Researcher: The target is a BrnT family toxin from the Terrabacteria group: MPFVSLQFNLEALRKLAERGLAQDDVVSLFRAERVVWTTNPNPRADNSRLVIGPTPAGRMITVVVDRDSDDHGRWHVMTAWDATPAQIKLFRKAG

The starting antibody Fv, numbered sequentially along each chain, is: VH: EVQLQESGPSLVKPSQTLSLTCSVTGDSITDFPGSWIRKFPGNKLEYMGYIDYDGDTYYHPSLKSRISITRDTSKNQHYLQLSSVTTEDTATYYCANDGGGYWGEGTLVTVSA VL: DIVLTQSPATLSVTPGDSVSLSCRASQSIDRFLHWYQQKSHESPRLLIKYASILESGIPSRFSGSGSGTDFTLSINSVETEDFGMYFCQQIYDDPTTFGGGTKLEIK

Predicted structure:
């Protein structure tokens, strides 16, 4: 994966904490050997993506990221949740 | 903090449509998937289906012909409709987030003539 | 569908005993298994995610192990509030399914 930079606003950090996720859990996904990127069928911004992968502790999570309009290597973390069975299946089949 | 609450009728007659509402506070339903689960008499749990953050739905195959899960993002609510009910649909119905960390209190629905 | 078989169906113990509850899957589900507790007239409570990750707020006397087809929920020194039903759930594939449950009751 190319290097990316992640931005977290206060609302995103609140949502992560609600779901027992630290900022570092999401950051670790982008350093992992394998994650799955897919299109966001209901995007809040033009370049929204889903990133599916495991945390170091072994949770499988889905993260919504929106690409910054000015800096295409910068992504804004919008929310994350434990991956659904469909998202887990997508991860399993991509590898 | 996320809270979920089921509401709807407790008694439904056979052949009618069961309609339940899940009201969500503390987070937006566009930010995480929501699911419906039911518990039959005898402690058997069945995962009925879910509506993903983007509005796509996934249903248990045995229910696919009779189930509809929808949402209203302006009200922050999910809805369950189960058509053509029989007494075998008598159960406690729960809504939950997709990860199982937050569940509603559940609502008992009895299907009886 | 992936079938989860829980055993024993009922486990009668005295508070202070340590116990293990079994969940066996009909095919490999890797670590994609959750454990729930449900007491009478309450909603299910998530205890363990992904076979071994303790949910926040759950006492450390609960632990989970296993992968593939064989999974175990362990309770070290059972307390009176632990009596109730325990369910496993696989989240490996749709439709997600639950085991039939184990009832933990006072001896």
């Amino acid at each position: 994966m190319p290097f990316v930079s992640l931005q977290f606003n206060l609302e995103a950090l609140r949502k992560l904490a609600e779901r027992g996720l630290a900022q570092d859990d999401v950051v670790s996904l982008f350093r992992a050997e394998r994650v799955v990127w897919t299109t966001n069928p209901n995007p809040r911004a033009d370049n929204s993506r889903l990133v599916i992968g495991p945390t170091p502790a072994g949770r499988m999570i889905t993260v919504v990221v929106d690409r910054d309009s000015d800096d295409h290597g910068r992504w804004h973390v919008m929310t994350a949740w434990d991956a659904t069975p469909a998202q887990i299946k997508l991860f399993r089949k991509a590898g | 903090e996320v809270q979920l609450q089921e509401s709807g009728p407790s008694l439904v007659k056979p052949s009618q449509t069961l309609s339940l509402t899940c009201s969500v506070t503390g987070d937006s339903i566009t930010d995480f998937p929501g699911s419906w689960i039911r518990k039959f008499p005898g402690n058997k749990l069945e995962y009925m289906g879910y509506i993903d953050y983007d509005g796509d739905t996934y249903y248990h195959p045995s229910l696919k012909s009779r189930i509809s899960i929808t949402r209203d993002t302006s009200k922050n609510q999910h809805y369950l409709q189960l058509s053509s009910v029989t007494t075998e649909d008598t159960a406690t119905y729960y809504c939950a987030n997709d990860g199982g960390g937050y569940w509603g209190e559940g609502t008992l629905v009895t299907v009886s003539a | 569908d992936i079938v989860l078989t829980q055993s024993p169906a009922t486990l009668s113990v005295t508070p202070g005993d340590s116990v293990s509850l079994s969940c066996r899957a009909s095919q490999s589900i890797d670590r994609f298994l959750h454990w729930y507790q449900q007491k009478s007239h309450e909603s299910p409570r998530l205890l363990i995610k992904y076979a071994s990750i303790l949910e926040s707020g759950i006492p450390s006397r609960f632990s989970g192990s296993g992968s593939g087809t064989d999974f175990t929920l362990s309770i070290n020194s059972v307390e009176t509030e632990d009596f109730g039903m325990y369910f496993c759930q696989q989240i490996y594939d749709d439709p997600t399914t639950f085991g039939g449950g184990t009832k933990l009751e006072i001896k």

Modeller: Every structure and binding outcome here is a computed prediction, not a measurement.

Researcher: Is H:D31N with H:Y58D, L:D30R and L:L54R worth making? Of these heavy (H:) and light (L:) positions, only H:D31 engages the target, at K15 and R19.

Modeller: Probably not; predicted binding falls sharply, and no reliable pose emerges. Losing the salt bridge to target K15 may contribute, but all four mutations alter charge.

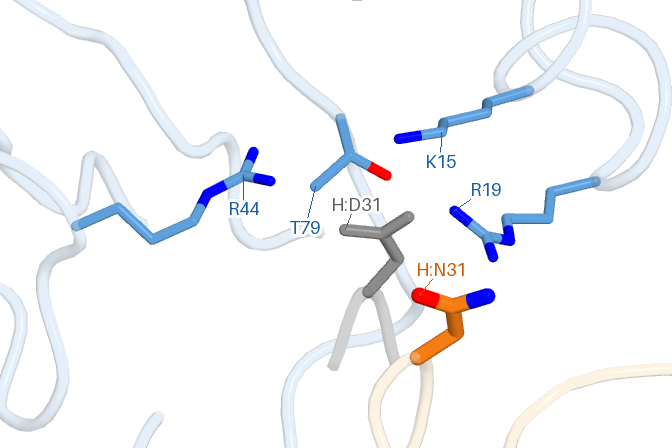
H:D31N near target K15 and R19, with old side chains gray, new ones orange and target residues blue. Throughout, dashed lines are the polar contacts of just the one model drawn; some don't hold up in repeat predictions, and the text doesn't count them.

Researcher: Could H:Y50D, H:Y53L, L:Y50R and L:I91V weaken the interaction? H:Y50 touches target T84, H:Y53 meets N40, L50 and W81, L:Y50 meets R59, M60 and D82, and L:I91 touches I88.

Modeller: Yes, probably severely. The complex has no dependable pose, perhaps because three tyrosines give up their packing and hydrogen bonds at once.

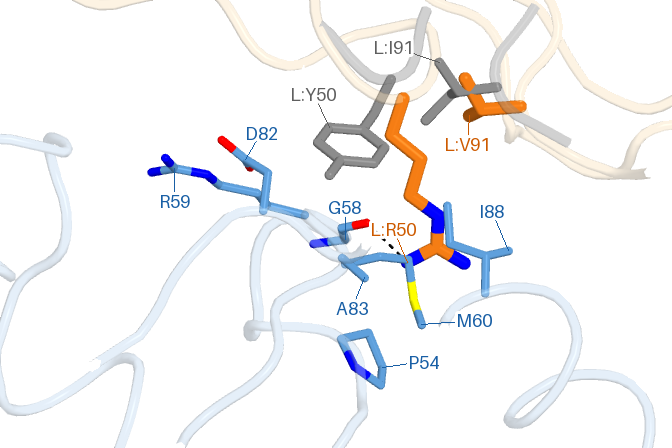
L:Y50R and L:I91V near target R59, M60, D82 and I88.

Researcher: Does H:Y50K with L:Y50R lose affinity? These tyrosines contact target T84 and the R59, M60, D82 patch, respectively.

Modeller: Yes, a large loss is predicted, again without a trustworthy pose. Flexible cations may be poor substitutes for rings, especially beside positive R59.

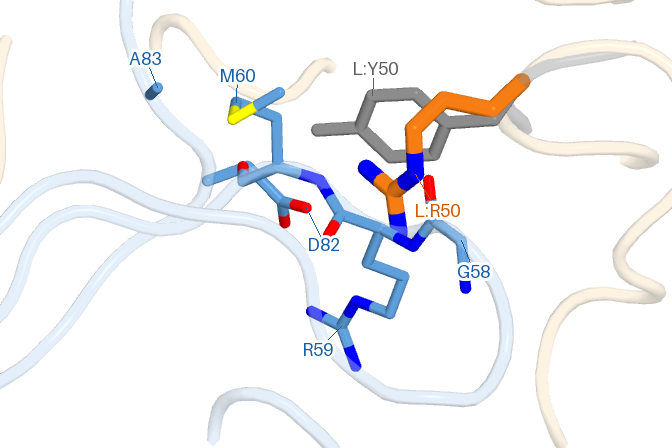
L:Y50R overlaid on the incumbent's pose, near target R59 and D82.

Researcher: How does H:D98N, L:F32I, L:K49Q and L:I53W fare against the incumbent? The originals touch, in order, target T84; M60 and I88; R59 and D82; and loop residue A57 through R59.

Modeller: Far worse in the predictions, with the pose unresolved. Removing the salt bridge from L:K49 to D82 is one possible cause.

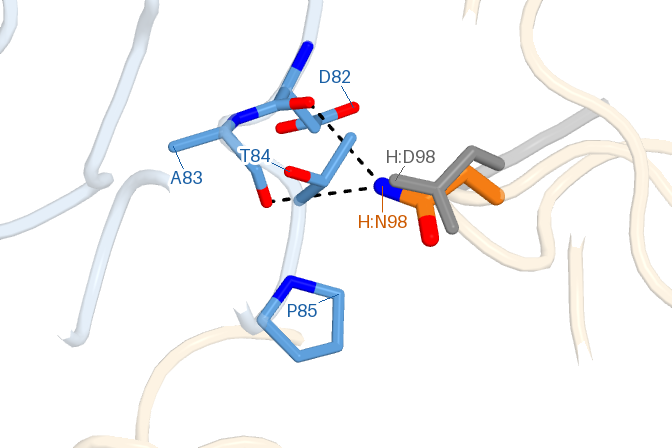
H:D98N near target D82 and T84.

Researcher: Can H:G100Q with L:I53L be regarded as beneficial? H:G100, in CDR-H3, has no stable contact; L:I53 lies against target A57 to R59.

Modeller: Yes, binding is predicted to improve, and this candidate becomes the incumbent. H:Q100 reaches R19 and hydrogen-bonds to D82, while L:L53 keeps A57 and R59. A neutral amide plausibly suits a spot between opposite charges, though neither mutation appears alone.

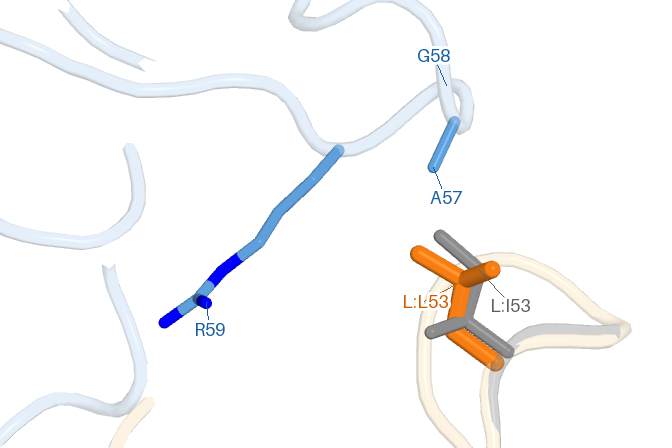
L:I53L beside target A57, G58 and R59.

Researcher: Is H:Q100D, L:K49Y, L:L53F and L:D93A worth it? H:Q100 and L:K49 both bond to target D82, L:L53 touches A57 and R59, and L:D93 pairs with K89 and R92.

Modeller: Probably not; predicted binding collapses and the pose is uncertain. D82 would lose two partners and gain a neighbouring acid, which could repel it.

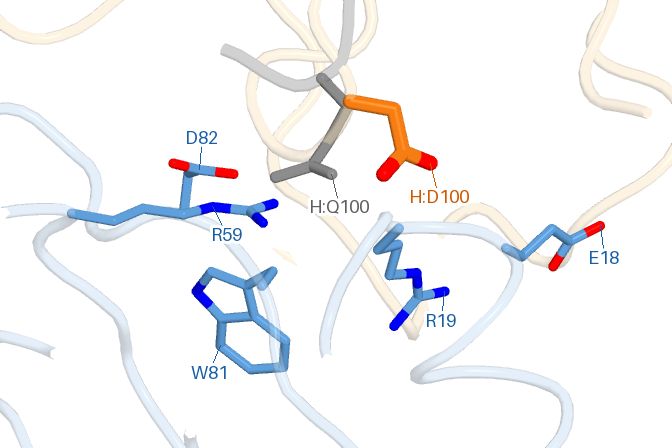
H:Q100D overlaid on the incumbent's pose, near target R19 and D82.

Researcher: Could H:G34W, H:D52E, H:Y58H and L:T96V weaken things? H:D52 hydrogen-bonds to target T84 and H:Y58 touches A86; the others make no lasting contact.

Modeller: Unlikely; they should strengthen binding, so all four enter the incumbent. H:E52 keeps the bond and adds packing on T84, while L:V96 meets P85. H:H58 only grazes A86, and H:W34 has no regular target partner. Longer reach and a nonpolar contact at the start of this helix may explain the gain.

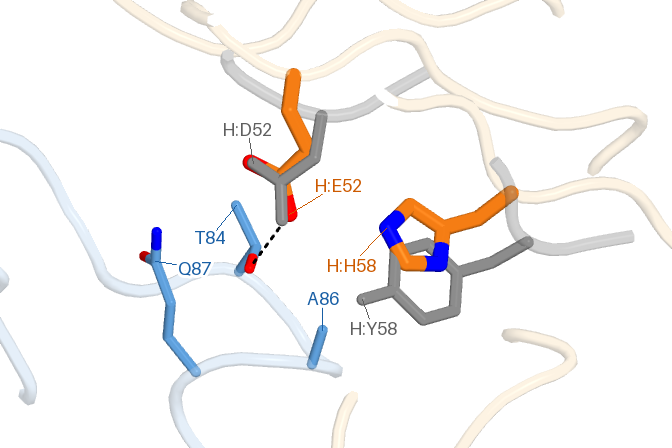
H:D52E and H:Y58H near target T84 and A86.

Researcher: Does H:D54N, L:D30E, L:F32Y and L:A51V lose affinity? H:D54 touches target P41 and L:F32 touches M60 and I88; the other two lack steady contacts.

Modeller: No, predicted affinity is about the same, and the incumbent stays. H:N54 retains P41 and L:Y32 trades M60 for R92, so these conservative changes seem tolerated.

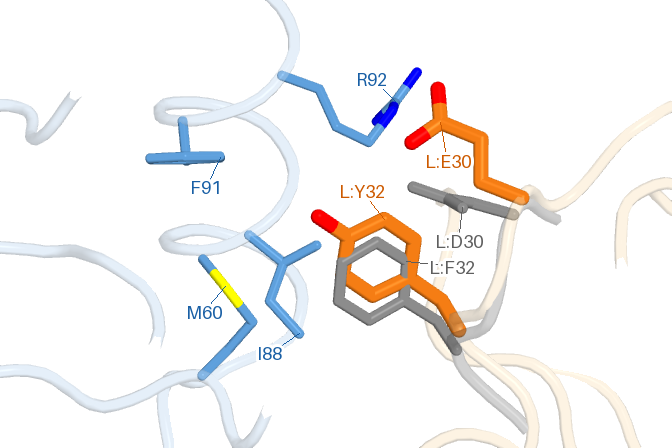
L:F32Y and L:D30E near target M60, I88 and R92.

Researcher: How does H:F32V, H:Y50N, H:E52D and L:Y92P compare? H:F32 rests on target R19 and W81, H:Y50 spans T84 to A86, H:E52 bonds to T84, and L:Y92 bonds to R92.

Modeller: It is predicted to fare much worse. All three shortened heavy-chain residues scarcely reach their partners. L:P92 still touches R92, but proline cannot donate hydrogen bonds. New light-chain contacts elsewhere apparently fail to compensate.

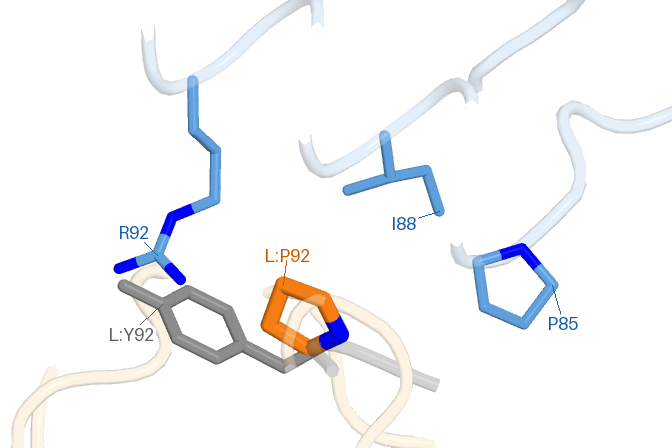
L:Y92P near target I88 and R92.

Researcher: Are H:E52D, H:Q100M, L:L53I and L:V96T beneficial? The current residues contact, in order, target T84; R19 and D82; A57 to R59; and P85.

Modeller: No, they are predicted to be detrimental. H:D52 lets go of T84, L:I53 keeps only G58, and L:T96 stays on P85. H:M100 adds packing on W81 but loses the D82 hydrogen bond, suggesting that polar pairing matters here.

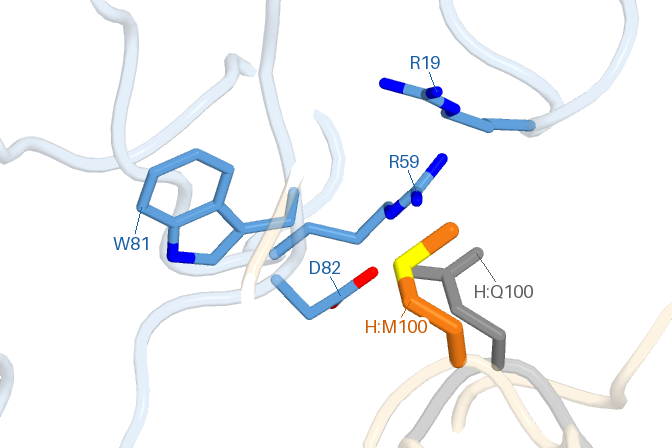
H:Q100M among target R19, W81 and D82.

Researcher: What about H:G26Y, H:D31Q, H:Y53I and H:Q100W: worth making? H:G26 brushes target R14 and E18, H:D31 bonds to K15, R19 and T79, H:Y53 to N40, and H:Q100 to D82.

Modeller: Probably not; binding is expected to fall. H:I53 reaches P41, N42 and W81, and H:W100 lies against R19, A80 and W81. But both of H:D31's salt bridges and the bonds to N40 and D82 disappear, which likely outweighs that packing.

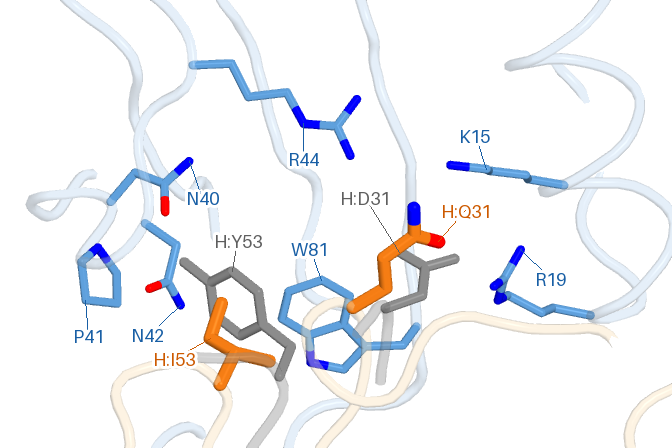
H:Y53I and H:D31Q near target K15, R19, N40 and W81.

Researcher: Could H:D31T, H:F32Y, L:K49G and L:L53P weaken binding? H:D31 and H:F32 share target R19, L:K49 pairs with D82, and L:L53 covers A57 to R59.

Modeller: Yes, most likely by a lot. H:T31 and H:Y32 hydrogen-bond to R19, but L:G49 loses contact and L:P53 only skims A57. Giving up salt bridges on both chains is a plausible cause.

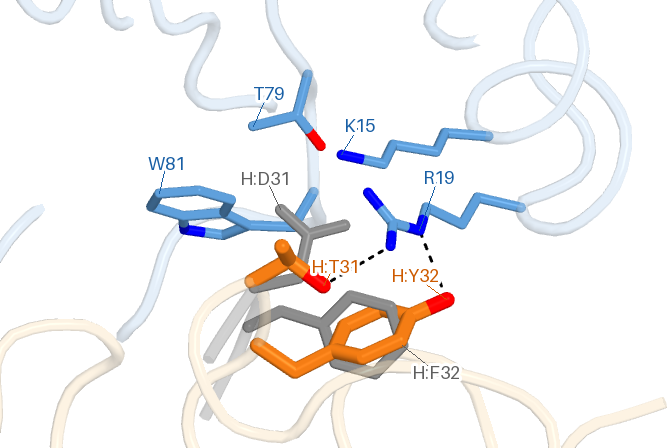
H:D31T and H:F32Y near target K15, R19 and W81.

Researcher: Does L:Y50K with L:D93E lose affinity? L:Y50 lies against target R59 and M60 and bonds to M60's backbone and D82; L:D93 pairs with K89.

Modeller: Yes, heavily, according to the predictions. L:K50 bonds only to G58's backbone, and L:E93 loses K89. The pose shifts and several heavy-chain contacts go too, so the tyrosine may help position the whole Fv.

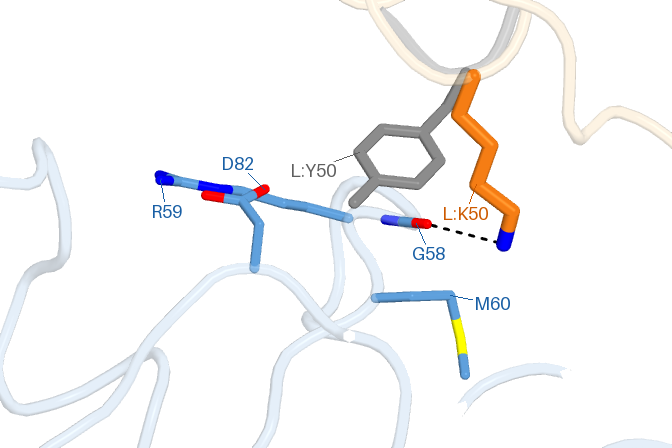
L:Y50K near target G58, R59, M60 and D82.

Researcher: How does H:Y53R with L:R31S fare? H:Y53 bonds to target N40 and touches W81; L:R31 bonds to G58's backbone.

Modeller: Worse, in the model. H:R53 keeps W81 but not N40, and the short L:S31 loses G58. Either missing hydrogen bond could be responsible.

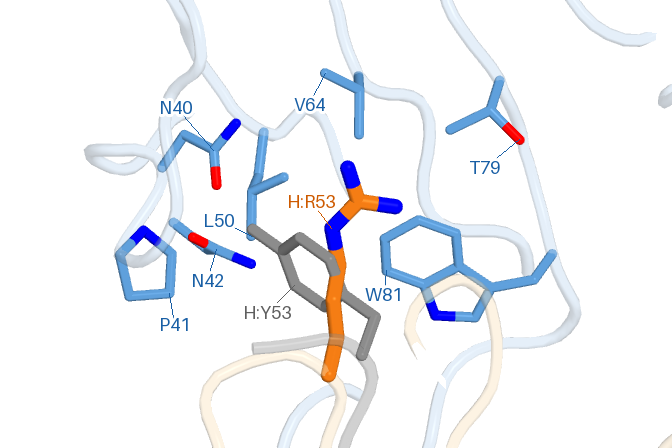
H:Y53R near target N40 and W81.

Researcher: Can H:D27N, H:Y53H, L:I91W and L:Y92L be considered beneficial? H:D27 pairs with target R19 near acidic E18, H:Y53 meets N40 and W81, L:I91 touches I88, and L:Y92 bonds to R92.

Modeller: No, their predicted net effect is negligible, so the incumbent stays. H:H53 preserves both contacts, suggesting that another polar ring can serve. H:N27 hydrogen-bonds to R19 without repelling E18, L:W91 moves to P85, and L:L92 keeps only packing on R92. L:D93's salt bridge to K89 is lost, so gains and losses may cancel.

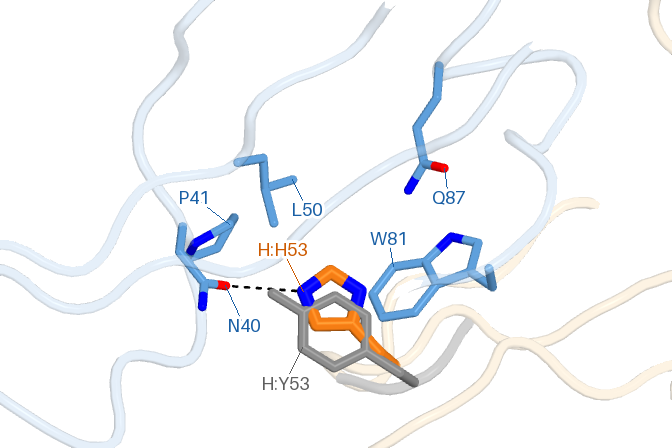
H:Y53H near target N40, L50 and W81.

Researcher: Is H:F32L with L:Y50K worth it? H:F32 touches target R19 and W81; L:Y50 engages R59, M60 and D82.

Modeller: Probably not; predicted binding drops. H:L32 keeps both partners, whereas L:K50 touches M60 and bonds to G58's backbone but loses R59 and D82. That makes the lysine the likelier cause.

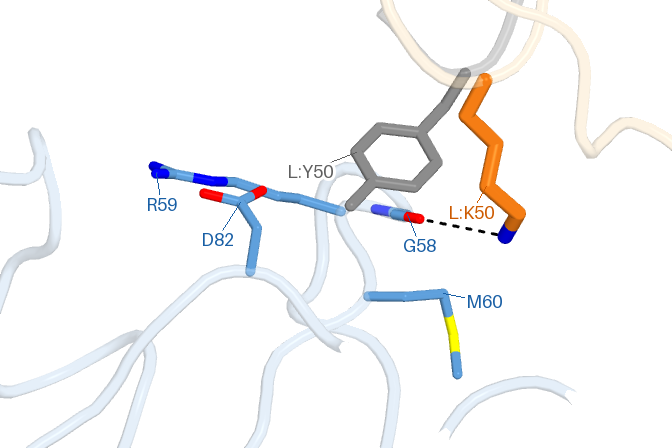
L:Y50K beside target G58, M60 and D82.

Researcher: Could H:D31N, H:F32Y, L:F32Y and L:V96S weaken the interaction? H:D31 bonds to target K15, R19 and T79, H:F32 touches R19 and W81, L:F32 touches M60 and I88, and L:V96 touches P85.

Modeller: Yes, it likely weakens. H:N31 and L:S96 retain only faint contacts, and H:Y32 swaps W81 for a hydrogen bond to R19. L:Y32 keeps its partners. The lost charge at H:31 is a reasonable suspect, since every replacement there accompanies a predicted decline.

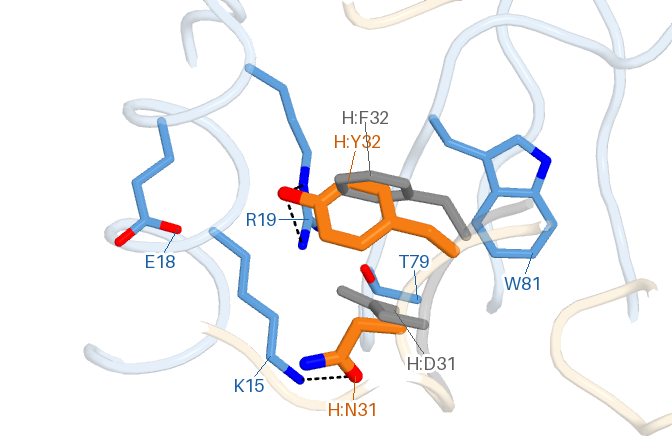
H:D31N and H:F32Y near target K15, R19, T79 and W81.

Researcher: Which design is best overall?

Modeller: The incumbent, carrying H:G34W, H:D52E, H:Y58H, H:G100Q, L:I53L and L:T96V. It is predicted to bind far better than the start, with moderate confidence in its interface: VH: EVQLQESGPSLVKPSQTLSLTCSVTGDSITDFPWSWIRKFPGNKLEYMGYIEYDGDTHYHPSLKSRISITRDTSKNQHYLQLSSVTTEDTATYYCANDGQGYWGEGTLVTVSA VL: DIVLTQSPATLSVTPGDSVSLSCRASQSIDRFLHWYQQKSHESPRLLIKYASLLESGIPSRFSGSGSGTDFTLSINSVETEDFGMYFCQQIYDDPVTFGGGTKLEIK

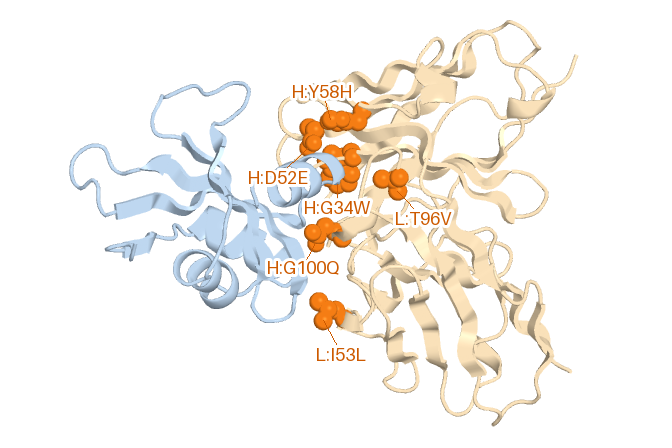
The final complex, with the target pale blue, the binder pale orange and changed side chains as orange spheres.

Researcher: What does this target want from a binder?

Modeller: Mutations always come in groups here, so individual roles are inferred. The predictions favor an acid at H:31 facing target K15 and R19, and three partners for D82: lysine at L:49, tyrosine at L:50 and glutamine at H:100. They favor rings at H:32 against R19 and W81 and at H:50 along T84 to A86, plus a hydrogen-bonding ring at H:53 between N40 and W81. Glutamate at H:52 reaches T84, while modest nonpolar residues suit the rest: leucine at L:53 for A57 to R59, and valine at L:96 for P85.

Contacts with I88, K89 and R92 look more adaptable. The predictions argue against neutralizing H:31, putting a cation at L:50, shrinking the residues around T84, or trading the bonds to D82 for bulk.